# Designing a nanobody against a Shewanella peptidase domain

The nanobody covers a surface of strands and adjoining loops on a Peptidase S24/S26A/S26B/S26C domain-containing protein from Shewanella. Aliphatic and aromatic side chains lie there among polar and charged ones. Every structure and every effect on binding described here is computed, not measured.

The target sequence: MFGINLYRVAGASMQPRIPAGSFVLCMSAFHRTRLKVGEIYLFDHPRLGELIKTLVKIDSAGNLWFKGENNTSISSQGMGPIRSGRVIGKVTLIISA

The starting nanobody: QVQLVESGGGSVQAGGSLRLSCAASGSISSLDLLGWYRQAPGKQRELVAAILVGDIILYADFVKGRFTISRDNAKNTVYLQMNSLKPEDTAVYYCKAQRALLSDPPRPINYWGQGTQVTVSS

The predicted pose of the binder on its target:
């Protein structure tokens, strides 16, 4: 499906980049071969469910590693590696409350 | 619960115009996304236009200025004015609305209409 979804973020783990209460626009139509370090994605974590976090590394095996924007977030190590097939969409717009 | 009902579809010659309406059963002023999608036979449903919270308006690239999305909160109605129609615009057009709940994990509530057929003949 080529489309968009608007999400409203309750948590603080992406502050200050995404303030709690903000809306984020996610585009589901993107090229997984063009994932870019520093960008924000919505993905389906195998244990934690849907998360919005910053991509910080694509390792040599093609695994994705994510982090939050502050110390309140689960760490990259705690999240573990994420396969690109679990990426649901790219955050393209942040609308601060 | 919000129910969405599209109207205004039909057949038109290329170059013509149509205005689609989407009547909502409840207030649209509380919805965070109002939009139009379309689906041609054998193709994926694709975004046409959307109004987001803050009155931010988005259009798909293929629109190229031909369509205008708008809303009338007093009438709880979303519109799509379609001008300069082309045969490739032939599709079922769907109204979408969304409430983006403040939650962790984030959780939107989506509402969809049942669609209205638009047929553009050359």
């Amino acid at each position: 499906m080529f489309g968009i979804n608007l999400y409203r973020v309750a948590g603080a783990s992406m502050q200050p980049r995404i303030p709690a209460g903000s809306f984020v626009l996610c585009m589901s139509a993107f090229h997984r071969t063009r994932l870019k370090v520093g960008e924000i994605y919505l993905f389906d974590h195998p244990r934690l469910g849907e998360l919005i976090k910053t991509l910080v590394k694509i390792d040599s095996a093609g695994n994705l590693w994510f982090k939050g924007e502050n110390n309140t977030s689960i760490s990259s190590q705690g999240m573990g590696p994420i396969r690109s097939g679990r990426v649901i969409g790219k955050v393209t717009l942040i609308i601060s409350a | 619960q919000v129910q969405l009902v599209e109207s205004g579809g039909g057949s038109v010659q290329a170059g013509g115009s149509l205005r689609l309406s989407c009547a909502a059963s409840g207030s649209i002023s509380s919805l965070d996304l109002l939009g139009w999608y379309r689906q041609a036979p054998g193709k994926q449903r694709e975004l046409v236009a959307a109004i987001l919270v803050g009155d931010i308006i988005l259009y798909a690239d293929f629109v190229k200025g031909r369509f205008t999305i708008s809303r009338d909160n007093a009438k709880n109605t979303v519109y799509l004015q379609m001008n300069s129609l082309k045969p490739e615009d032939t599709a079922v057009y769907y109204c979408k609305a969304q409430r983006a709940l403040l939650s962790d994990p984030p959780r939107p509530i989506n509402y969809w209409g049942q669609g209205t057929q638009v047929t553009v003949s050359s």

Initially, the binder's CDR2 rests on target F23, L25, L93 and I95, CDR3 follows the target strand around Y7, and the framework meets the target's N-terminus. Each mutant is built on, and compared with, the best design so far, called the working design.

1. What happens with L52->M in CDR2 and Q98->M in CDR3? Predicted binding is much weaker, so neither is kept. Binder L52 lies against target L25 and I95, while Q98 hydrogen-bonds to target N5 and the L6 backbone. The mutant cannot be placed reliably, leaving the cause open.

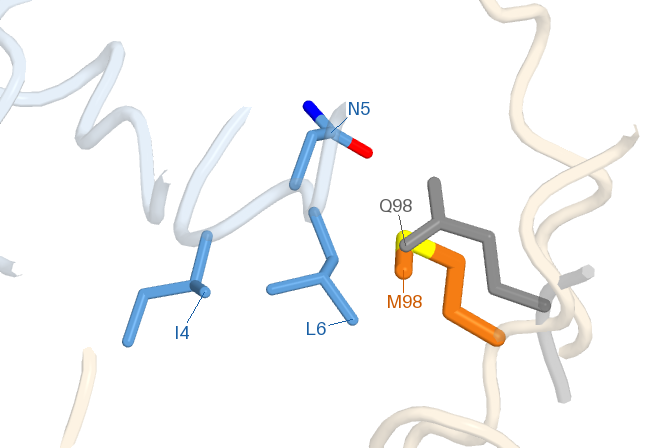
Q98->M beside target I4, N5 and L6, with the old side chain gray, the new one orange and target residues blue. Each close-up shows one of several predicted models, with close polar atoms joined by dashes; the text counts only contacts that most of the models share.

2. How do L33->P in CDR1, V53->I in CDR2 and P106->S in CDR3 fare? The mutant ranks far lower and is dropped. The original residues touch target I4, the F23/I95 pair and Y7, respectively, and no dependable pose emerges for their replacements. Proline may distort the backbone at 33, but any of the changes could be responsible.

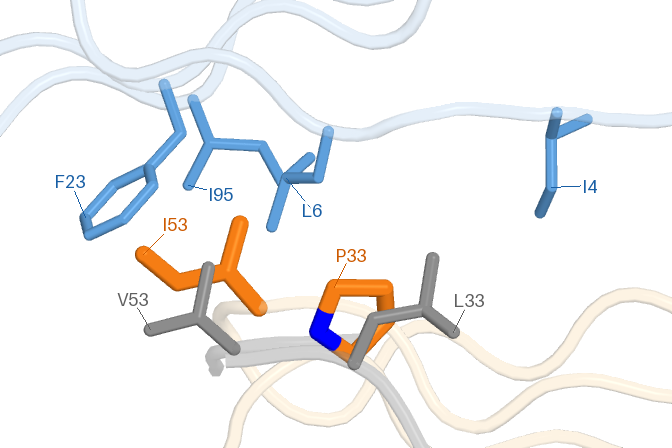
L33->P and V53->I overlaid on the working design's pose, near target I4, L6, F23 and I95.

3. What about G54->R in CDR2 with P108->T in CDR3? The pair is predicted to be beneficial and enters the working design. Glycine has no stable contact, whereas R54 hydrogen-bonds to the backbone of target S96. T108 keeps proline's contact with target Y7 and adds a hydrogen bond to the L6 backbone. These bonds plausibly outweigh some lost packing, including binder I56 against target L93.

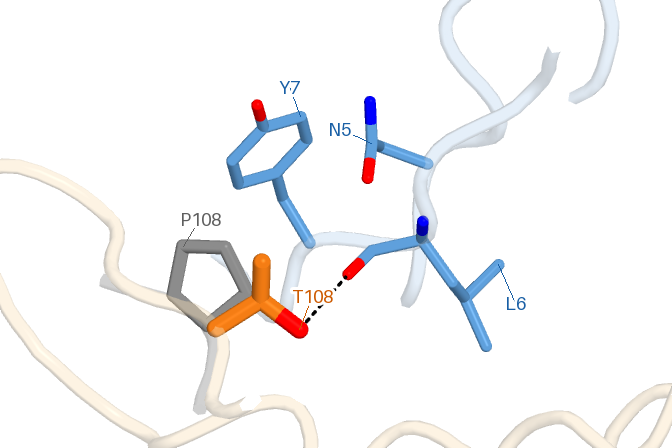
P108->T beside target N5, L6 and Y7.

4. Do V53->M in CDR2 and Q98->M in CDR3 help or hurt? They are expected to hurt greatly and are discarded. M53 touches target L6, F23 and I95, as valine does. M98 lies against target N5 and L6 without glutamine's hydrogen bonds, and binder L47 loses its backbone bond to target F2. The methionines may shift the fit.

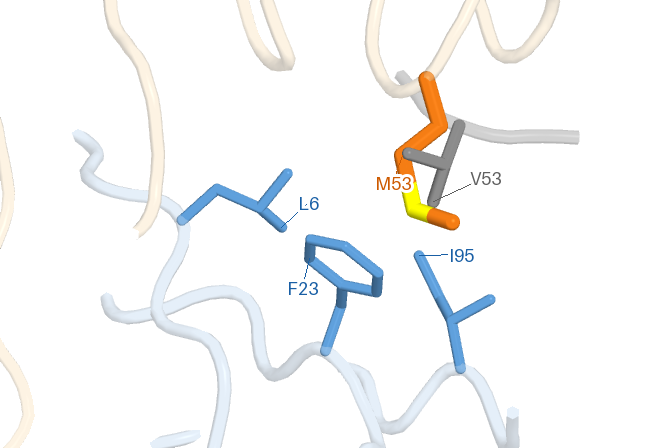
V53->M beside target L6, F23 and I95.

5. What follows from L58->Y in CDR2, with L101->P and N110->S in CDR3? The set is predicted to be neutral and is not retained. Position 58 trades glancing contact with target I4 and L25 for M27, while 101 and 110 still only graze target R8 and N5. A new backbone bond between binder S103 and target R8 brings no evident net gain.

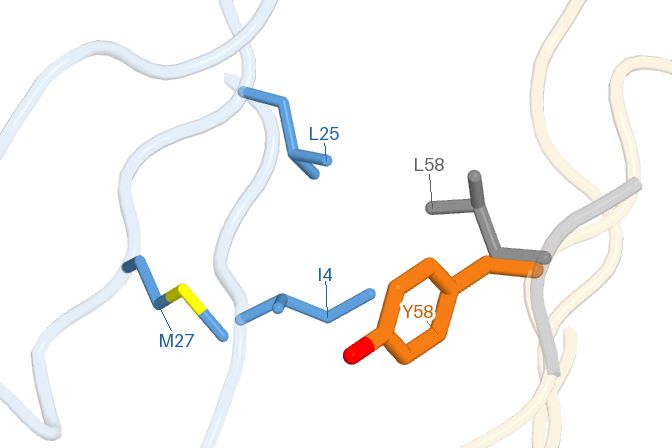
L58->Y beside target I4, L25 and M27.

6. What do D32->A in CDR1 and S103->A in CDR3 do? The mutant ranks about level, so the working design stands. Alanine preserves the contact of position 32 with target F23, suggesting that the charge is dispensable. Position 103 remains at the fringe of target R8 and A10.

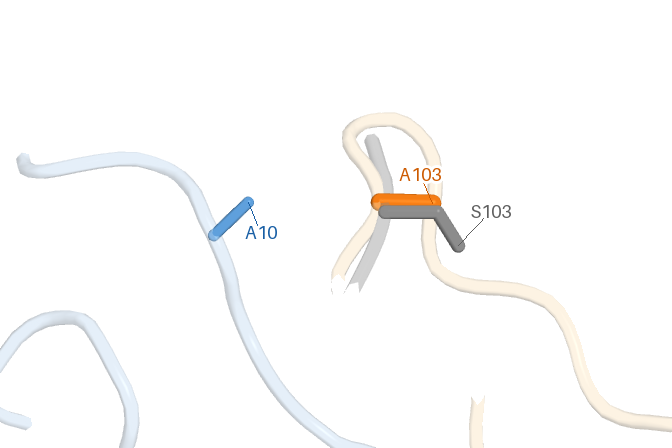
S103->A beside target A10.

7. And D32->W in CDR1 with P106->I in CDR3? This mutant underperforms badly in silico and is set aside. W32 reaches target R8 as well as F23, but I106 meets target E50 in place of Y7 and I52. Binder A100 also leaves target F23, and L47 loses its backbone bond to target F2. The added bulk may displace neighboring residues.

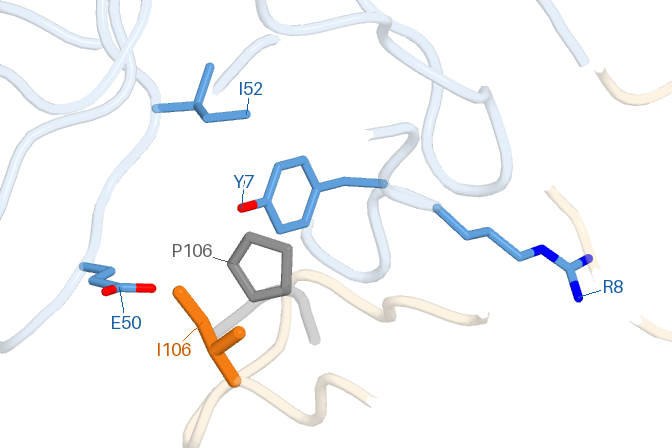
P106->I beside target Y7, R8, E50 and I52.

8. How does CDR3 respond to P106->V and N110->D? Predicted binding is stronger, and both are carried forward. V106 retains target Y7 and I52, adds packing against E50 and forms a backbone-to-backbone hydrogen bond with it. Binder P105 also settles against target G49. Since D110 still only brushes target N5, valine, with the backbone NH that proline lacks, is the likelier contributor, though it is not tested alone.

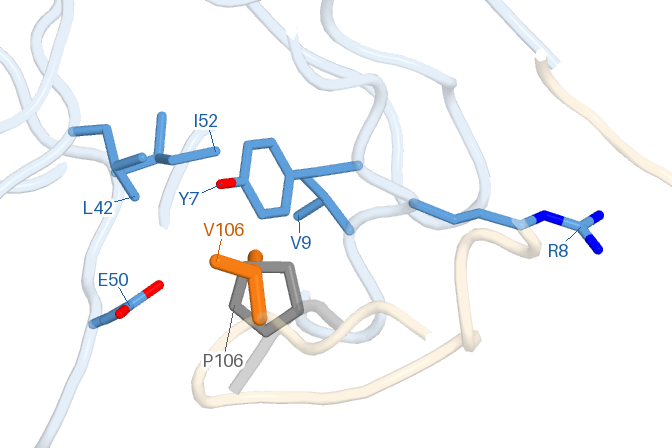
P106->V with target Y7, E50, I52 and their neighbors.

9. What comes of R54->Y in CDR2, plus A100->V and D104->L in CDR3? The mutant ranks far lower and is rejected. In the working design, R54 bonds to the target S96 backbone, A100 nestles against target Y7 and F23, and D104 skims target A10, G11 and L51. Valine might crowd the aromatic rings, but there is no trustworthy pose to check.

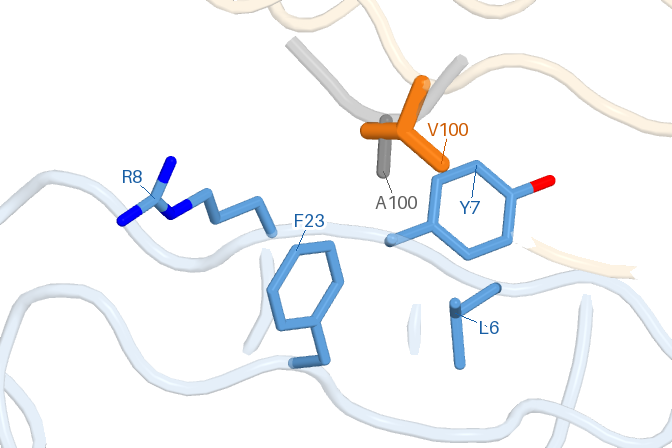
A100->V beside target L6, Y7, R8 and F23.

10. Where do L52->E in CDR2 and D104->T in CDR3 lead? They are predicted to be strongly deleterious, and neither stays. Binder D104 is peripheral, but L52 rests on target L25. Placing a charge beside that hydrophobic side chain is probably costly, although the mutant's placement is uncertain.

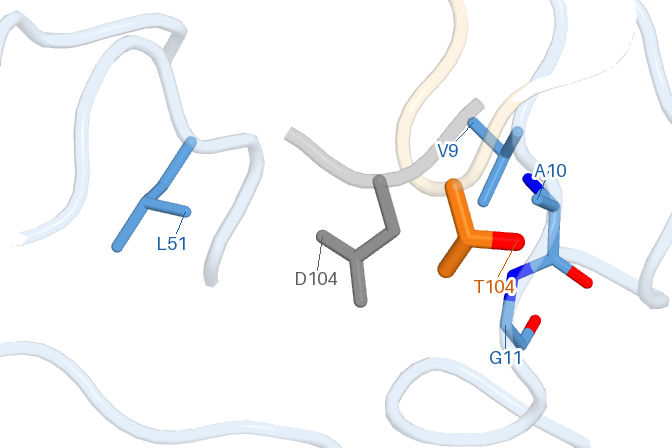
D104->T overlaid on the working design's pose, near target V9, A10, G11 and L51.

11. What is the effect of L101->N and P105->R in CDR3? Predicted binding is far weaker, leaving the working design unchanged. Position 101 grazes target R8 either way. P105 sits against target G49 and E50, whereas arginine hardly reaches E50, and packing on target I4, L25 and A10 disappears elsewhere. Proline's rigidity may hold the loop in shape.

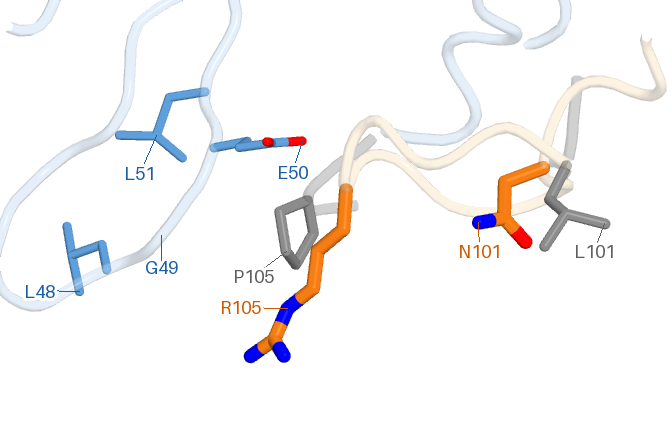
P105->R and L101->N with target L48, G49, E50 and L51.

12. How about L52->F in CDR2 and A100->E in CDR3? The pair is expected to hurt severely and is not adopted. With no credible pose, only the old contacts offer clues. Phenylalanine may fit poorly against target L25, and glutamate brings size and charge to alanine's place beside target Y7 and F23.

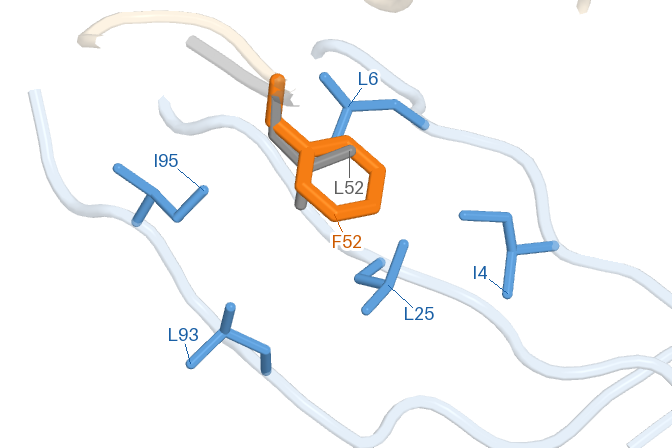
L52->F overlaid on the working design's pose, near target I4, L6, L25, L93 and I95.

13. What if L58->F in CDR2 accompanies L101->V and V106->W in CDR3? The mutant ranks much lower and is dropped, with its pose unresolved. Positions 58 and 101, near target L25 and R8, tolerate other changes in mutant 5. Suspicion therefore leans toward tryptophan, which may be too large for valine's site among target Y7, E50 and I52.

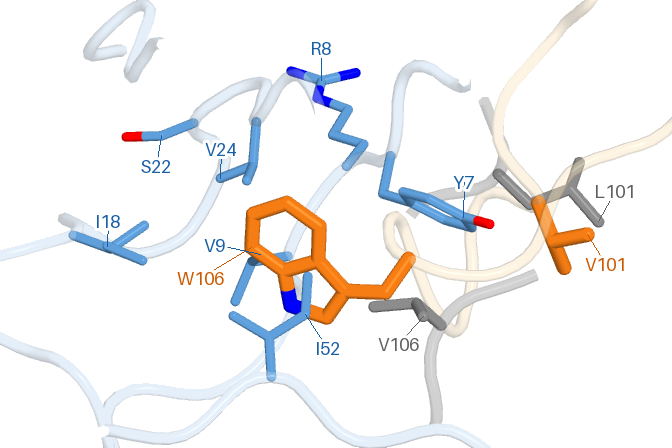
V106->W and L101->V overlaid on the working design's pose, with target residues including Y7, R8 and I52.

14. How do Q98->L, L102->N and D104->E, all in CDR3, perform? They outperform the working design in silico and become part of it. E104, longer than aspartate, lies against target L51 and forms a salt bridge with K53. N102 keeps leucine's contacts with target R8 and A10, while L98 gives up the hydrogen bonds to target N5 and L6. Binder W112 gains target F2, though some contacts with target I4 and L25 go. The salt bridge may offset these losses, but its effect is not isolated.

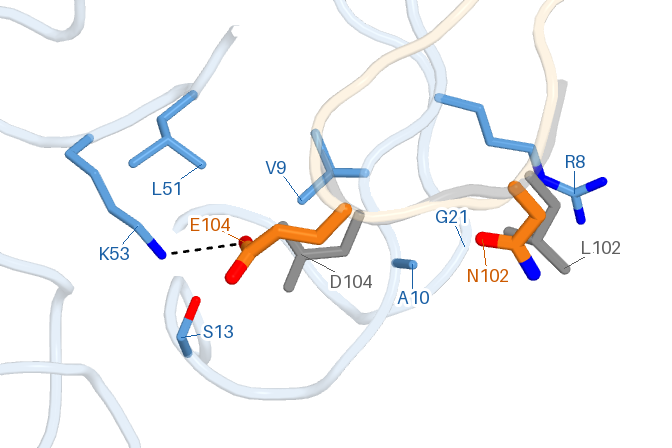
L102->N and D104->E with target residues including R8, A10, L51 and K53.

15. What results from D32->Y in CDR1, L58->W in CDR2 and L101->I in CDR3? Predicted binding is much weaker, so none is kept. Binder D32 and L58 lie against target F23 and L25, while L101 scarcely meets target R8. Large rings may overfill the first two sites, but the mutant has no reliable pose to confirm this.

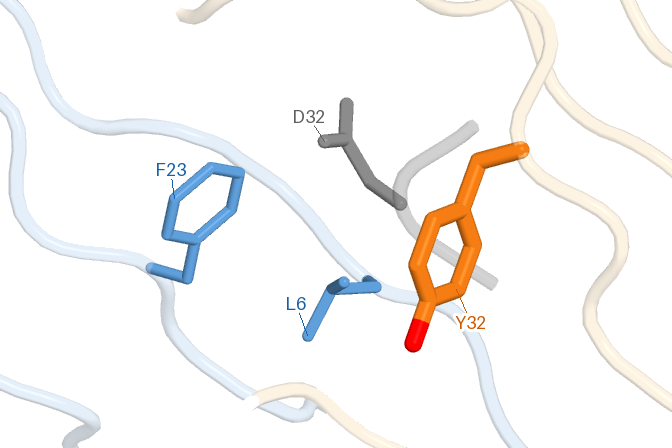
D32->Y overlaid on the working design's pose, near target L6 and F23.

16. What do V106->R and T108->L in CDR3 bring? They are predicted to be highly deleterious and are discarded. Both original residues touch target Y7, and V106 also meets target E50 and I52. The new contacts are uncertain, but a long, charged arginine may suit this partly hydrophobic site poorly, despite the nearby glutamate.

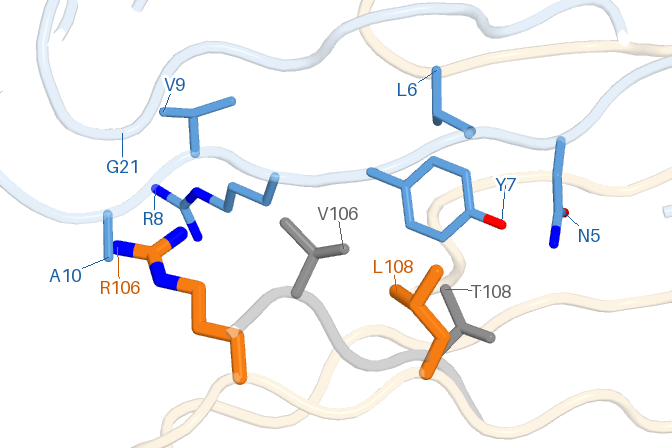
V106->R and T108->L overlaid on the working design's pose, near target N5 through A10 and G21.

The best design overall is mutant 14, which ranks far higher than the start and has a confidently predicted interface. It carries G54->R, Q98->L, L102->N, D104->E, P106->V, P108->T and N110->D.

Its sequence: QVQLVESGGGSVQAGGSLRLSCAASGSISSLDLLGWYRQAPGKQRELVAAILVRDIILYADFVKGRFTISRDNAKNTVYLQMNSLKPEDTAVYYCKALRALNSEPVRTIDYWGQGTQVTVSS

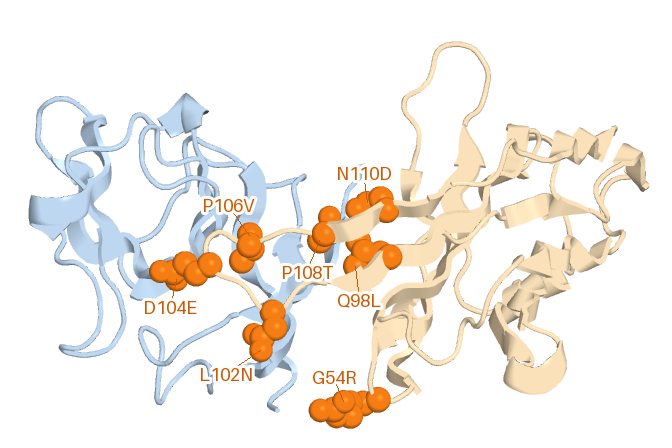
The final complex, with the target pale blue, the binder pale orange and side chains that differ from the start as orange spheres.

What does this target want from a binder? Because the changes come in groups, the preferences are inferences. The predictions favor compact CDR3 residues around target Y7: alanine at 100, threonine at 108, and valine at 106, whose backbone pairs with target E50. They also favor proline at 105 against target G49, and glutamate at 104 reaching target K53. Asparagine suffices at 102, and the hydrogen bonds of binder Q98 are not essential.

Elsewhere, the favored design covers target F23, L25 and I95 with aliphatic V53, I56 and L58, while framework Y37, R45 and W112 surround target F2. Arginine at 54 accompanies a gain, though its hydrogen bond is absent from the final interface.

The predictions argue against large rings at binder position 32, bigger side chains at 53 or 100, methionine at 98, and replacing L52 or P105. At 106, serine, tryptophan, arginine and even isoleucine appear only in mutants that rank far lower.